Designing a Small Protein Against a Lysine-Bearing Strand

The most distinctive residue of this site is a lysine, set in a strand of the target between an isoleucine and a tyrosine. A binder that lies along this strand must deal with a positive charge and greasy surface side by side. The target is a transglutaminase-like domain-containing protein from Pseudarcicella hirudinis, and the sequence shown may be only one of its domains. The binder is a minibinder of 64 residues.

Target sequence: MKHYFQKPKASDLIEMPSFDKLRTFSRICGVIPKAASQAEKLSEQFKGKPLRTTLFSVYKFCRENINYREDAQGIEQIRLPSQTWYDRKRGVDCEDFAIFCSAILINLKIPHRVCMVDYGNGWQHVLILIPSKNCNYILDPVNPGFNKLKAYKRIKYQSF

Starting binder sequence: MAEITEKEFEKILAAYDEVELTVNGKKRRFPASSVRYVEGLDGSVTIDVYYDGKTYEAEYRFVN

The predicted pose of the binder on its target:
Amino acid sequence: MKHYFQKPKASDLIEMPSFDKLRTFSRICGVIPKAASQAEKLSEQFKGKPLRTTLFSVYKFCRENINYREDAQGIEQIRLPSQTWYDRKRGVDCEDFAIFCSAILINLKIPHRVCMVDYGNGWQHVLILIPSKNCNYILDPVNPGFNKLKAYKRIKYQSF
Amino acid sequence: MAEITEKEFEKILAAYDEVELTVNGKKRRFPASSVRYVEGLDGSVTIDVYYDGKTYEAEYRFVN
Repeated sequence: MKHYFQKPKASDLIEMPSFDKLRTFSRICGVIPKAASQAEKLSEQFKGKPLRTTLFSVYKFCRENINYREDAQGIEQIRLPSQTWYDRKRGVDCEDFAIFCSAILINLKIPHRVCMVDYGNGWQHVLILIPSKNCNYILDPVNPGFNKLKAYKRIKYQSF
Repeated sequence: MAEITEKEFEKILAAYDEVELTVNGKKRRFPASSVRYVEGLDGSVTIDVYYDGKTYEAEYRFVN
């Protein structure tokens, strides 16, 4: 049995009304320091690799172990990593993947941006952008392709 | 250095079909439609170029 996380606490799931996307995004970013403290054990398996290989390994881990499911209408659910892992078969939304991945990257000391993305019809998605010398890498386990970014209108972000 | 607002950025891009930006140390012309305004929660701004499914940070300076 894989013991990456303790049983989730009540505080590891935050529910919010879904009408203020920027307020929700600010809350998502606000839980990431605590989220990082939960991911230390899991993050060890990704150490010692070049950046692109590391990002692919994290992407693949999420794709293989955690199902995607949109939040219920009208309610945002924000999961810290212990809660995401507990709910992984039932499925989690894009912000939960972003928190999970950001927590790992912080433990790996990899600078990154957690991004909220507007594809043209409002703020619709959360993903991770990792600055690099040639181009920015994208870590978005909801996307079936690694390192993919759909055409977007605008991005709002916080750096970690 | 003062950060450009999104409205100022949109106004500049609307005035041109192409813009010249520095990406990875090289000046290159880009369609205005490929240029993106990116803003941090702290109010910082980057200008990115979206090309071929990828994004690149561009060096720029706007003068009011």

The lysine is Lys156 of the target. In the starting model, Glu39 of the binder formed a salt bridge with it, while Val38 packed on the target's Ile155 and Tyr157. Leu41 reached a pocket lined by Phe25, Cys29, Lys156 and Gln158. Farther along, the binder's Arg36 and Tyr50 met a target loop running from Leu149 to Tyr152, and its Thr55 and Tyr56 lay against another around Cys135.

The structures are models, and every verdict on binding is a prediction drawn from a computed score of the modelled interface; nothing here was measured. Each round changed the best design so far, and a variant replaced that design only if it was predicted to bind better.

The first round made two edits to the binder, leucine 41 to tyrosine and tyrosine 50 to phenylalanine. Leu41 packed in the pocket described above, and Tyr50 packed on Leu149 to Tyr152 while its side chain hydrogen-bonded to the backbone of Leu149 and Ala151. Toward the target, the double variant was the weaker binder by prediction. The model did not settle on a placement, so its new contacts cannot be read. Phenylalanine lacks the hydroxyl that tyrosine can use for hydrogen bonds, which may have contributed, but the two edits cannot be separated.

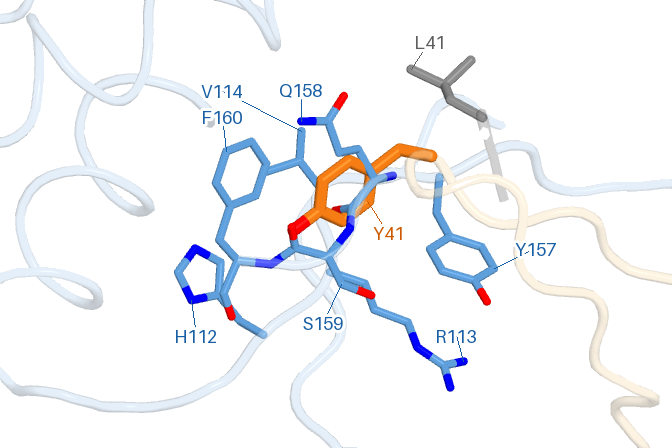
Leucine 41 to tyrosine, laid onto the earlier pose near target residues Arg113, Tyr157 and Gln158, with the old side chain gray, the new one orange and the target blue. In every panel, a dashed line is a polar contact in that particular model; some don't hold up in repeat predictions, and the text doesn't count them.

The second round changed glutamate 39 to methionine. Besides its salt bridge with Lys156, Glu39 paired backbone to backbone with Tyr157. For binding to the target, the edit was predicted to be detrimental. No reliable pose emerged, but methionine has no charge to offer the lysine, a likely reason for the loss.

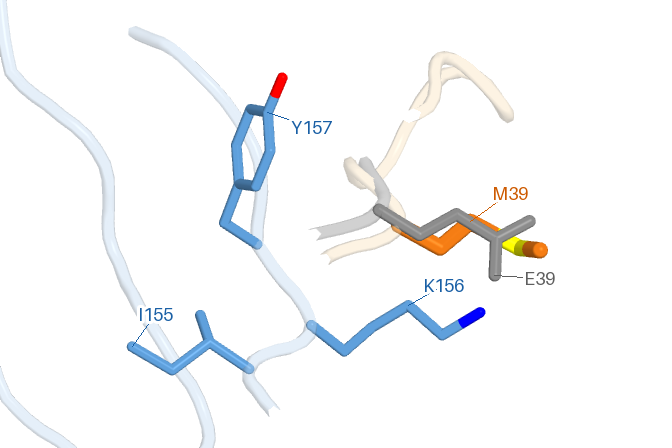
Glutamate 39 to methionine, laid onto the earlier pose beside target residues Ile155, Lys156 and Tyr157.

Next came glutamate 10 to aspartate, in the first helix, with leucine 41 to aspartate. Glu10 had no steady contact with the target; Leu41 filled its pocket. The pair was predicted to come out behind the best design so far. The new interface was not resolved, though a charged aspartate is probably a poor substitute for leucine against Phe25.

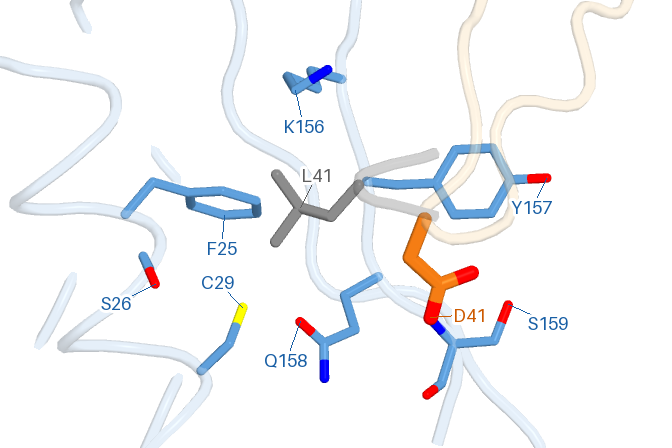
Leucine 41 to aspartate, near target residues Phe25, Cys29, Lys156 and Gln158.

The fourth round combined glutamate 39 to phenylalanine with threonine 55 to histidine. Glu39 held Lys156, and Thr55 packed on Asn136 and Leu149 while its backbone paired with that of Asn136. Together the edits were predicted to be unfavorable for binding. The model left the new contacts uncertain; losing the negative charge opposite Lys156 may have mattered, but the histidine's share is unknown.

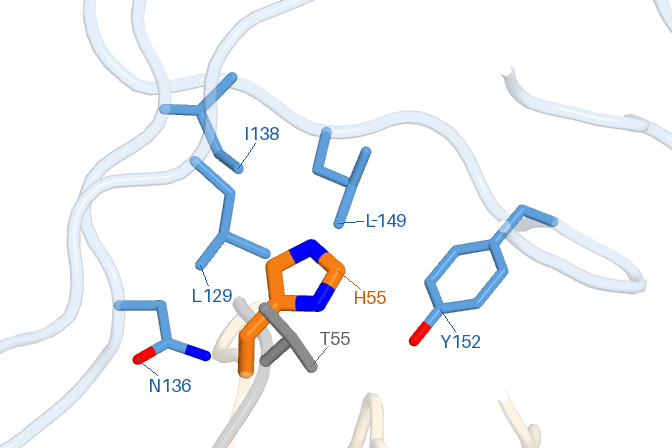
Threonine 55 to histidine, laid onto the earlier pose near target residues Leu129, Asn136 and Leu149.

Arginine 36 to glutamine followed, alone. The arginine side chain hydrogen-bonded to the backbone of Tyr152 and packed on that residue. With glutamine in the sequence, affinity was predicted to be lower. The pose was too uncertain to show what replaced those contacts, but glutamine is shorter and may reach the loop less well.

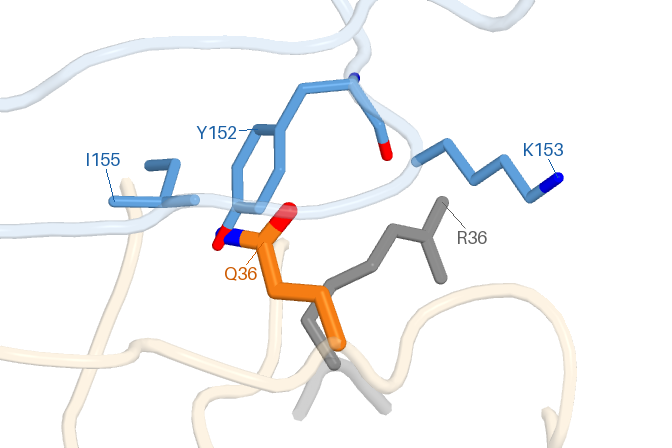
Arginine 36 to glutamine, laid onto the earlier pose near target residues Tyr152, Lys153 and Ile155.

The same position was then changed from arginine 36 to histidine, together with serine 44 to aspartate. Ser44 had hydrogen-bonded to Tyr157. Introducing both was predicted to lower binding to the target. Again no dependable contacts could be listed. Histidine is also shorter than arginine, a possible handicap, though the aspartate may have played a part.

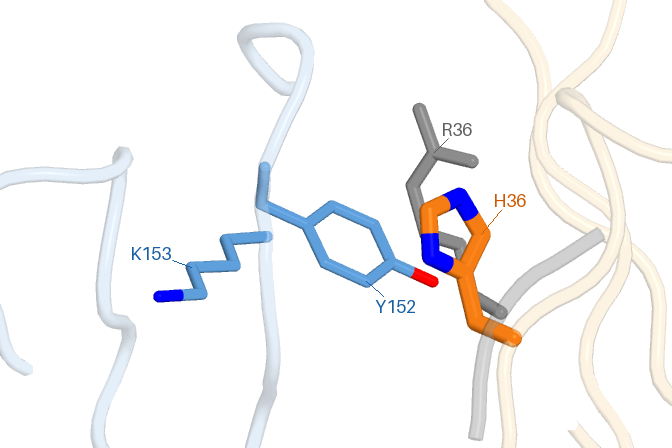
Arginine 36 to histidine, near target residues Tyr152 and Lys153.

The seventh round changed glycine 40 to aspartate and leucine 41 to arginine. Gly40 only grazed Lys156 and Tyr157, whereas Leu41 was buried against the pocket. Toward the target, this variant was predicted to be the weaker binder. Its pose was unresolved; arginine brings a positive charge close to Lys156, which may repel it.

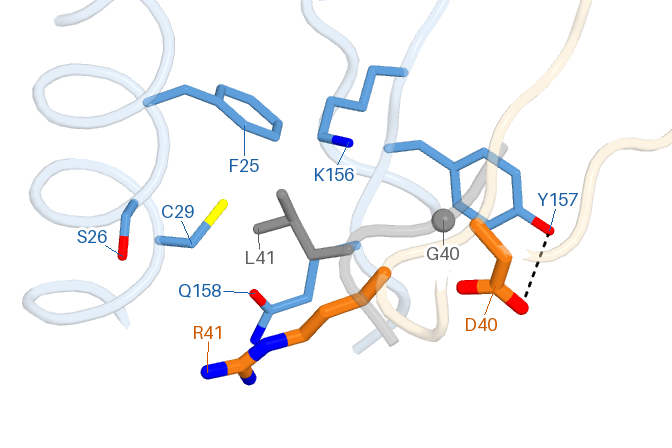
Glycine 40 to aspartate and leucine 41 to arginine, near target residues Phe25, Cys29, Lys156 and Tyr157.

Glutamate 39 to valine was next, paired with tyrosine 50 to phenylalanine. These edits touched the salt bridge to Lys156 and the hydrogen bonds to the Leu149 loop. For binding, the combination was predicted to be detrimental. With no trustworthy placement, one can say only that both replacements remove polar groups that had been in use.

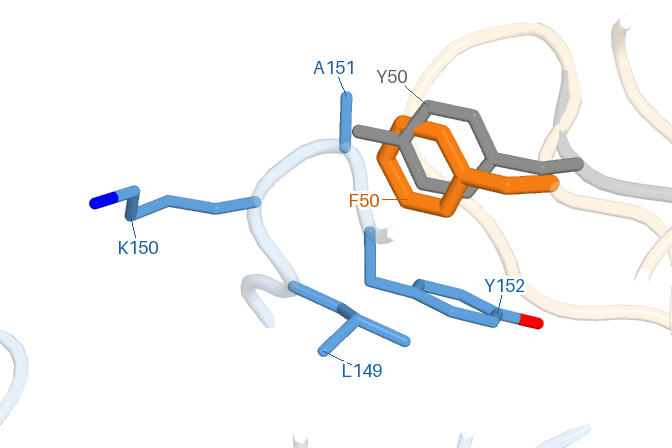
Tyrosine 50 to phenylalanine, near target residues Leu149, Lys150, Ala151 and Tyr152.

Glutamate 39 to methionine returned, now with lysine 54 to proline. Lys54 made only slight contact with Cys135. This variant was predicted to fall behind the best design so far. Its contacts could not be assigned. Methionine had already fared poorly alone, and proline, which lacks a backbone N-H, may also be awkward in a strand.

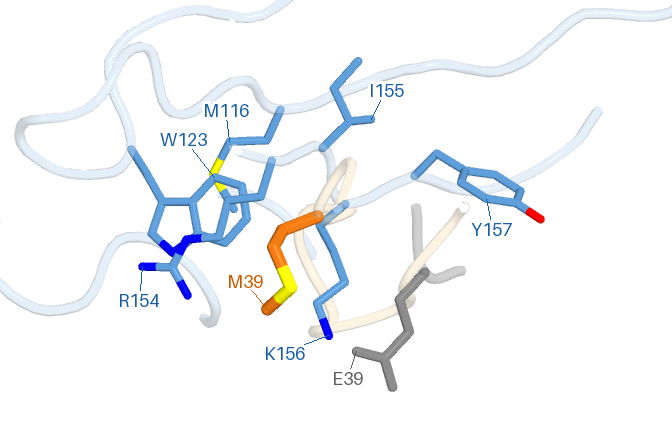
Glutamate 39 to methionine, laid onto the earlier pose near target residues Arg154, Lys156 and Tyr157.

The tenth round changed serine 44 to tyrosine and tyrosine 50 to isoleucine. Ser44 hydrogen-bonded to Tyr157, and Tyr50 both packed and hydrogen-bonded at the Leu149 loop. The two edits were predicted to be unfavorable for binding. The new arrangement stayed unclear, but isoleucine cannot supply the side-chain hydrogen bonds of Tyr50, a plausible part of the cost.

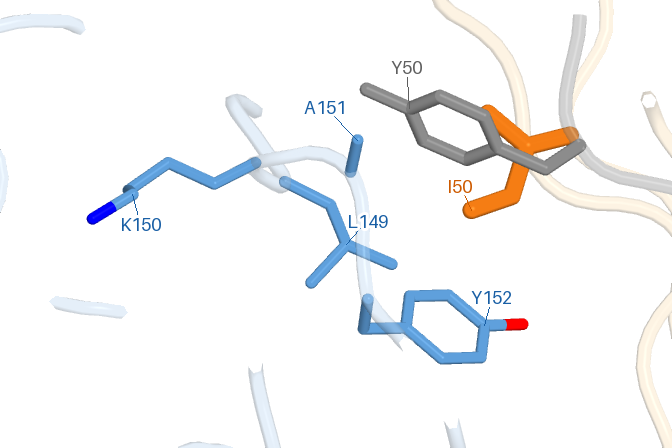
Tyrosine 50 to isoleucine, near target residues Leu149, Lys150, Ala151 and Tyr152.

A smaller change came next: glutamate 6 to aspartate, in the first helix. Glu6 lay at the margin, only just in reach of the target's Arg154. Once aspartate was in place, affinity was predicted to be lower. No clear pose explains this; the charge is kept, but the side chain is shorter and may fall short of the arginine.

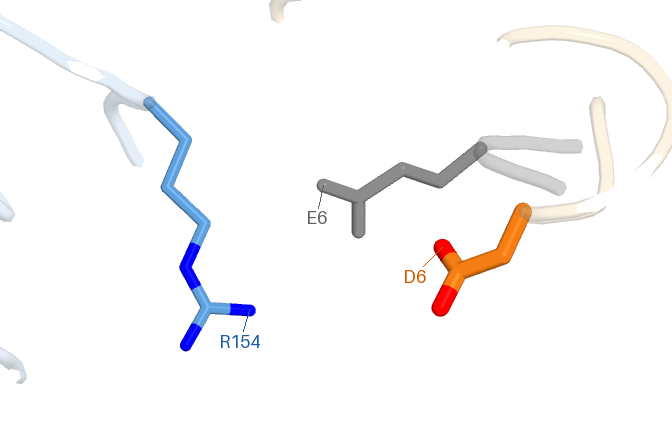
Glutamate 6 to aspartate, laid onto the earlier pose near target residue Arg154.

Leucine 41 to arginine was then tried without a companion. The leucine's packing on Phe25, Cys29, Lys156 and Gln158 was again at stake. Introducing arginine was predicted to lower binding to the target. The model gave no firm contacts, but this single edit shows that arginine at 41 was unwelcome even without the change at Gly40, in keeping with a charge clash near Lys156.

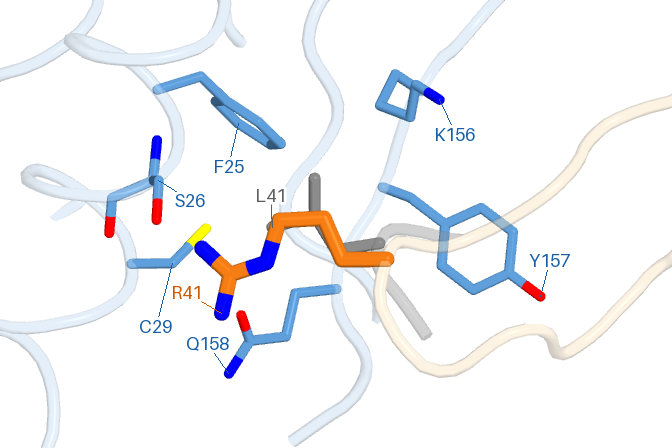
Leucine 41 to arginine, laid onto the earlier pose near target residues Phe25, Cys29, Lys156 and Gln158.

The thirteenth round joined tyrosine 37 to phenylalanine with leucine 41 to valine. Tyr37 merely brushed Ile155, while Leu41 packed in its pocket. Toward the target, the result was predicted to be the weaker binder. Its contacts were not resolved. Valine is greasy but smaller than leucine, so it may fill the pocket less fully; the effect of Phe37 cannot be told apart.

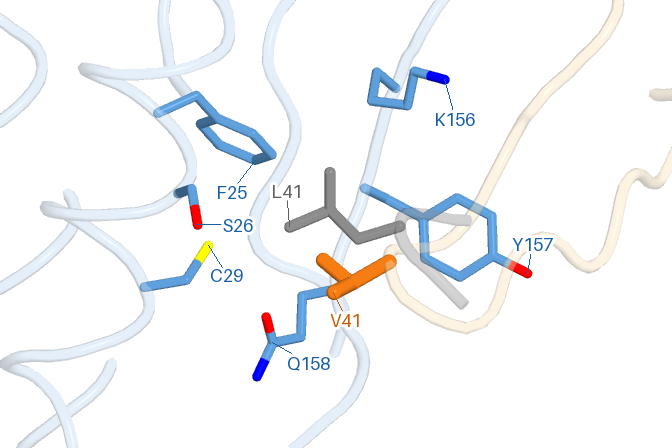
Leucine 41 to valine, laid onto the earlier pose near target residues Phe25, Cys29, Lys156 and Gln158.

Leucine 41 to tyrosine came back with a new partner, tyrosine 56 to tryptophan. Tyr56 packed on Asn134 and Cys135. For binding to the target, the pair was predicted to be detrimental. No convincing pose was found; both new side chains are larger than the old, and one or both may have fitted badly.

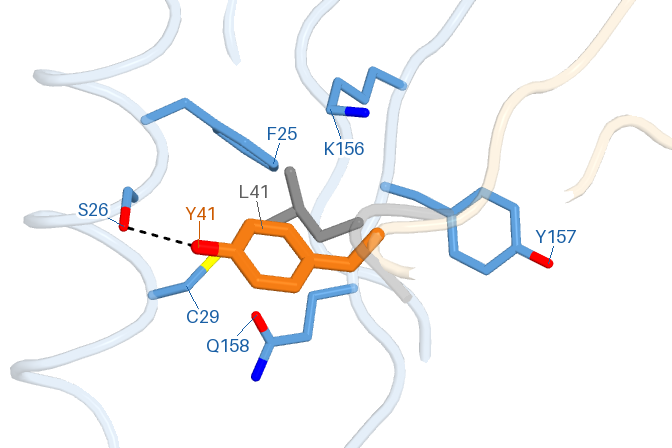
Leucine 41 to tyrosine, near target residues Phe25, Cys29, Lys156 and Tyr157.

Next, tyrosine 37 was changed to methionine. The tyrosine had made only passing contact with Ile155. The variant was predicted to come out ahead of the best design so far, and it took that place. Met37 had no steady contact with the target, while Lys54 now packed on Cys135. The benefit may therefore be indirect, and the contacts do not fully explain it.

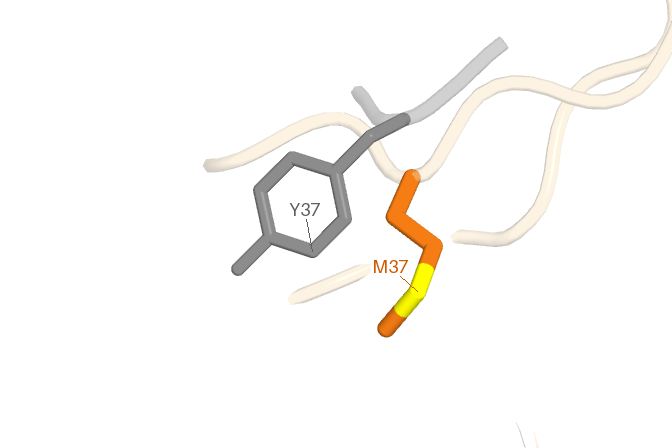
Tyrosine 37 to methionine, with no target residue close enough to be drawn.

On that new background, threonine 55 was changed to serine. Thr55 packed on Leu129, Asn136 and Leu149, and its backbone paired with that of Asn136. The edit was predicted to be strongly favorable for binding, a large gain, and was carried forward. Ser55 kept the backbone pairing and added a hydrogen bond to Asn136, though it gave up packing on the two leucines; elsewhere, Thr46 came to pack on Tyr157. Serine keeps the hydroxyl in a smaller side chain, which may suit the polar asparagine.

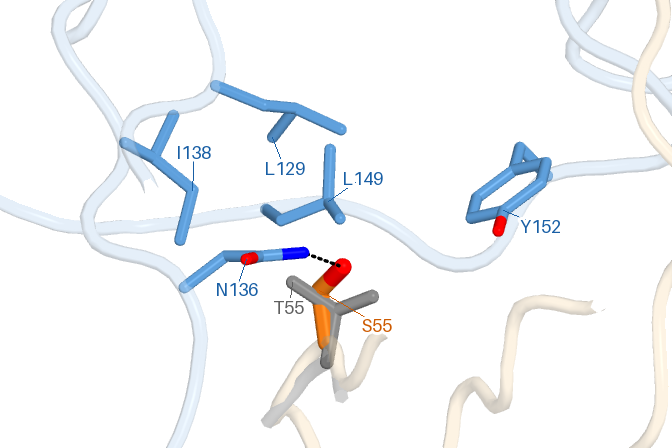
Threonine 55 to serine, near target residues Leu129, Asn136 and Leu149.

The following round changed glutamate 39 to aspartate and glutamate 57 to serine. Glu39 bridged to Lys156 and paired through its backbone with Ile155 and Tyr157; Glu57 scarcely met Arg113 and Asn136. With both edits in the sequence, affinity was predicted to be higher, and both were kept. Asp39 retained the salt bridge and backbone pairing and also packed on Lys156, while Ser57 hydrogen-bonded to Arg113 and Asn136. Ser44 lost its hydrogen bond to Tyr157. The new polar contacts may outweigh that loss, but the credit cannot be divided.

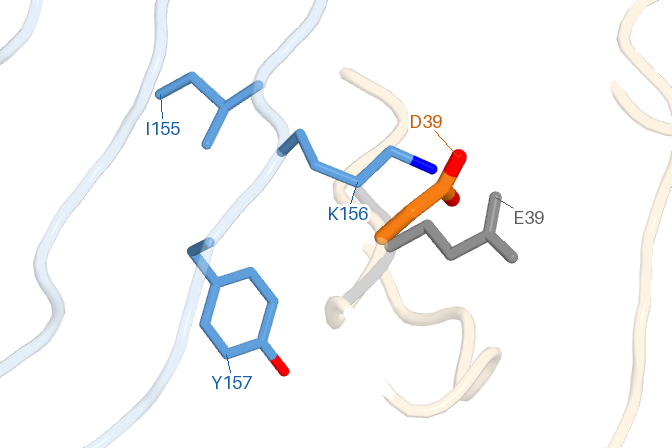
Glutamate 39 to aspartate, near target residues Ile155, Lys156 and Tyr157.

Asparagine 24 to aspartate and arginine 36 to lysine were then combined. Asn24 packed on Lys133 and paired with it backbone to backbone; Arg36 hydrogen-bonded to the backbone of Tyr152 and packed on Tyr152 and Lys153. Introducing both was predicted to lower binding to the target. Asp24 lost the backbone pairing, Lys36 lost its packing on Lys153, and Asp39 lost its salt bridge. Arg28 gained a hydrogen bond to Asn134, apparently too little to compensate.

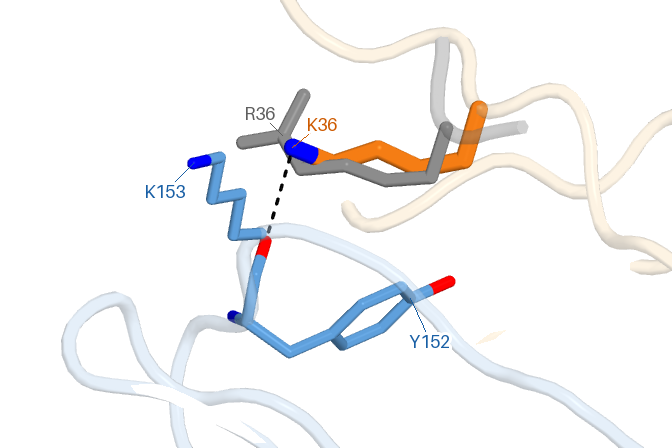
Arginine 36 to lysine, in the variant that also carried aspartate 24, near target residues Tyr152 and Lys153.

Finally, arginine 36 to lysine was tested alone, against the same contacts with Tyr152 and Lys153. Toward the target, it was predicted to be the weaker binder. Lys36 kept the hydrogen bond and the packing on Tyr152, but not the packing on Lys153, and the salt bridge from Asp39 to Lys156 was again missing. Lysine keeps the positive charge but has a smaller head group, which may account for the lost packing.

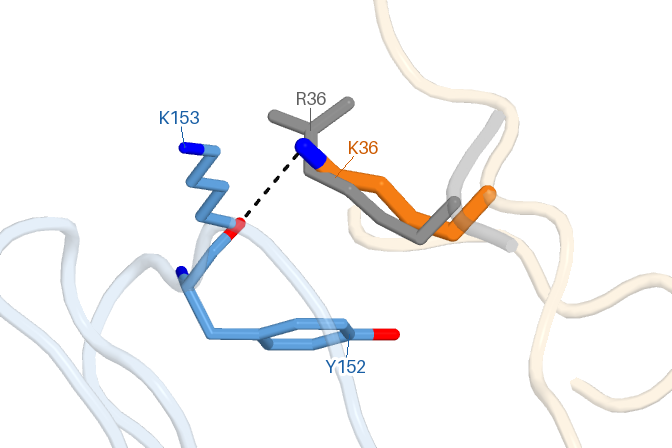
Arginine 36 to lysine, as a single edit, near target residues Tyr152 and Lys153.

The best design overall was therefore the one carrying methionine 37, serine 55, aspartate 39 and serine 57. It was predicted to bind far better than the start.

Final binder sequence: MAEITEKEFEKILAAYDEVELTVNGKKRRFPASSVRMVDGLDGSVTIDVYYDGKSYSAEYRFVN

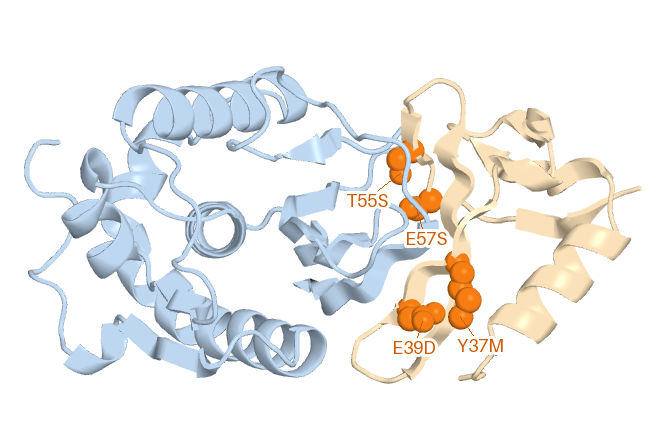
The whole final complex, with the target pale blue, the binder pale orange and the side chains that differ from the start shown as orange spheres.

What this target wants, as far as the predictions go, is a binder strand that answers Lys156 with an acid. At position 39 they favor glutamate or aspartate; methionine lost on its own, and phenylalanine and valine lost in company. At 41 they favor leucine in the pocket by Phe25 and Cys29. Arginine failed there alone, while tyrosine, aspartate and valine failed only alongside other edits. At 36 they favor arginine: glutamine and lysine each fell short alone, so positive charge by itself is not enough.

Tyrosine at 50 looks worth keeping for its packing and hydrogen bonds at the Leu149 loop, though its replacements were never tested alone. At 55, a small side chain with a hydroxyl is favored beside Asn136, with serine clearly ahead of threonine. Glutamate at 6 is favored over aspartate for reaching Arg154. Methionine at 37 helped without touching the target, a reminder that an edit can matter beyond its own contacts. Serine at 57 is promising but was tested only with aspartate 39. Above all, the predictions advise against removing the acid opposite Lys156, placing a positive charge in the leucine's pocket, or trimming Arg36.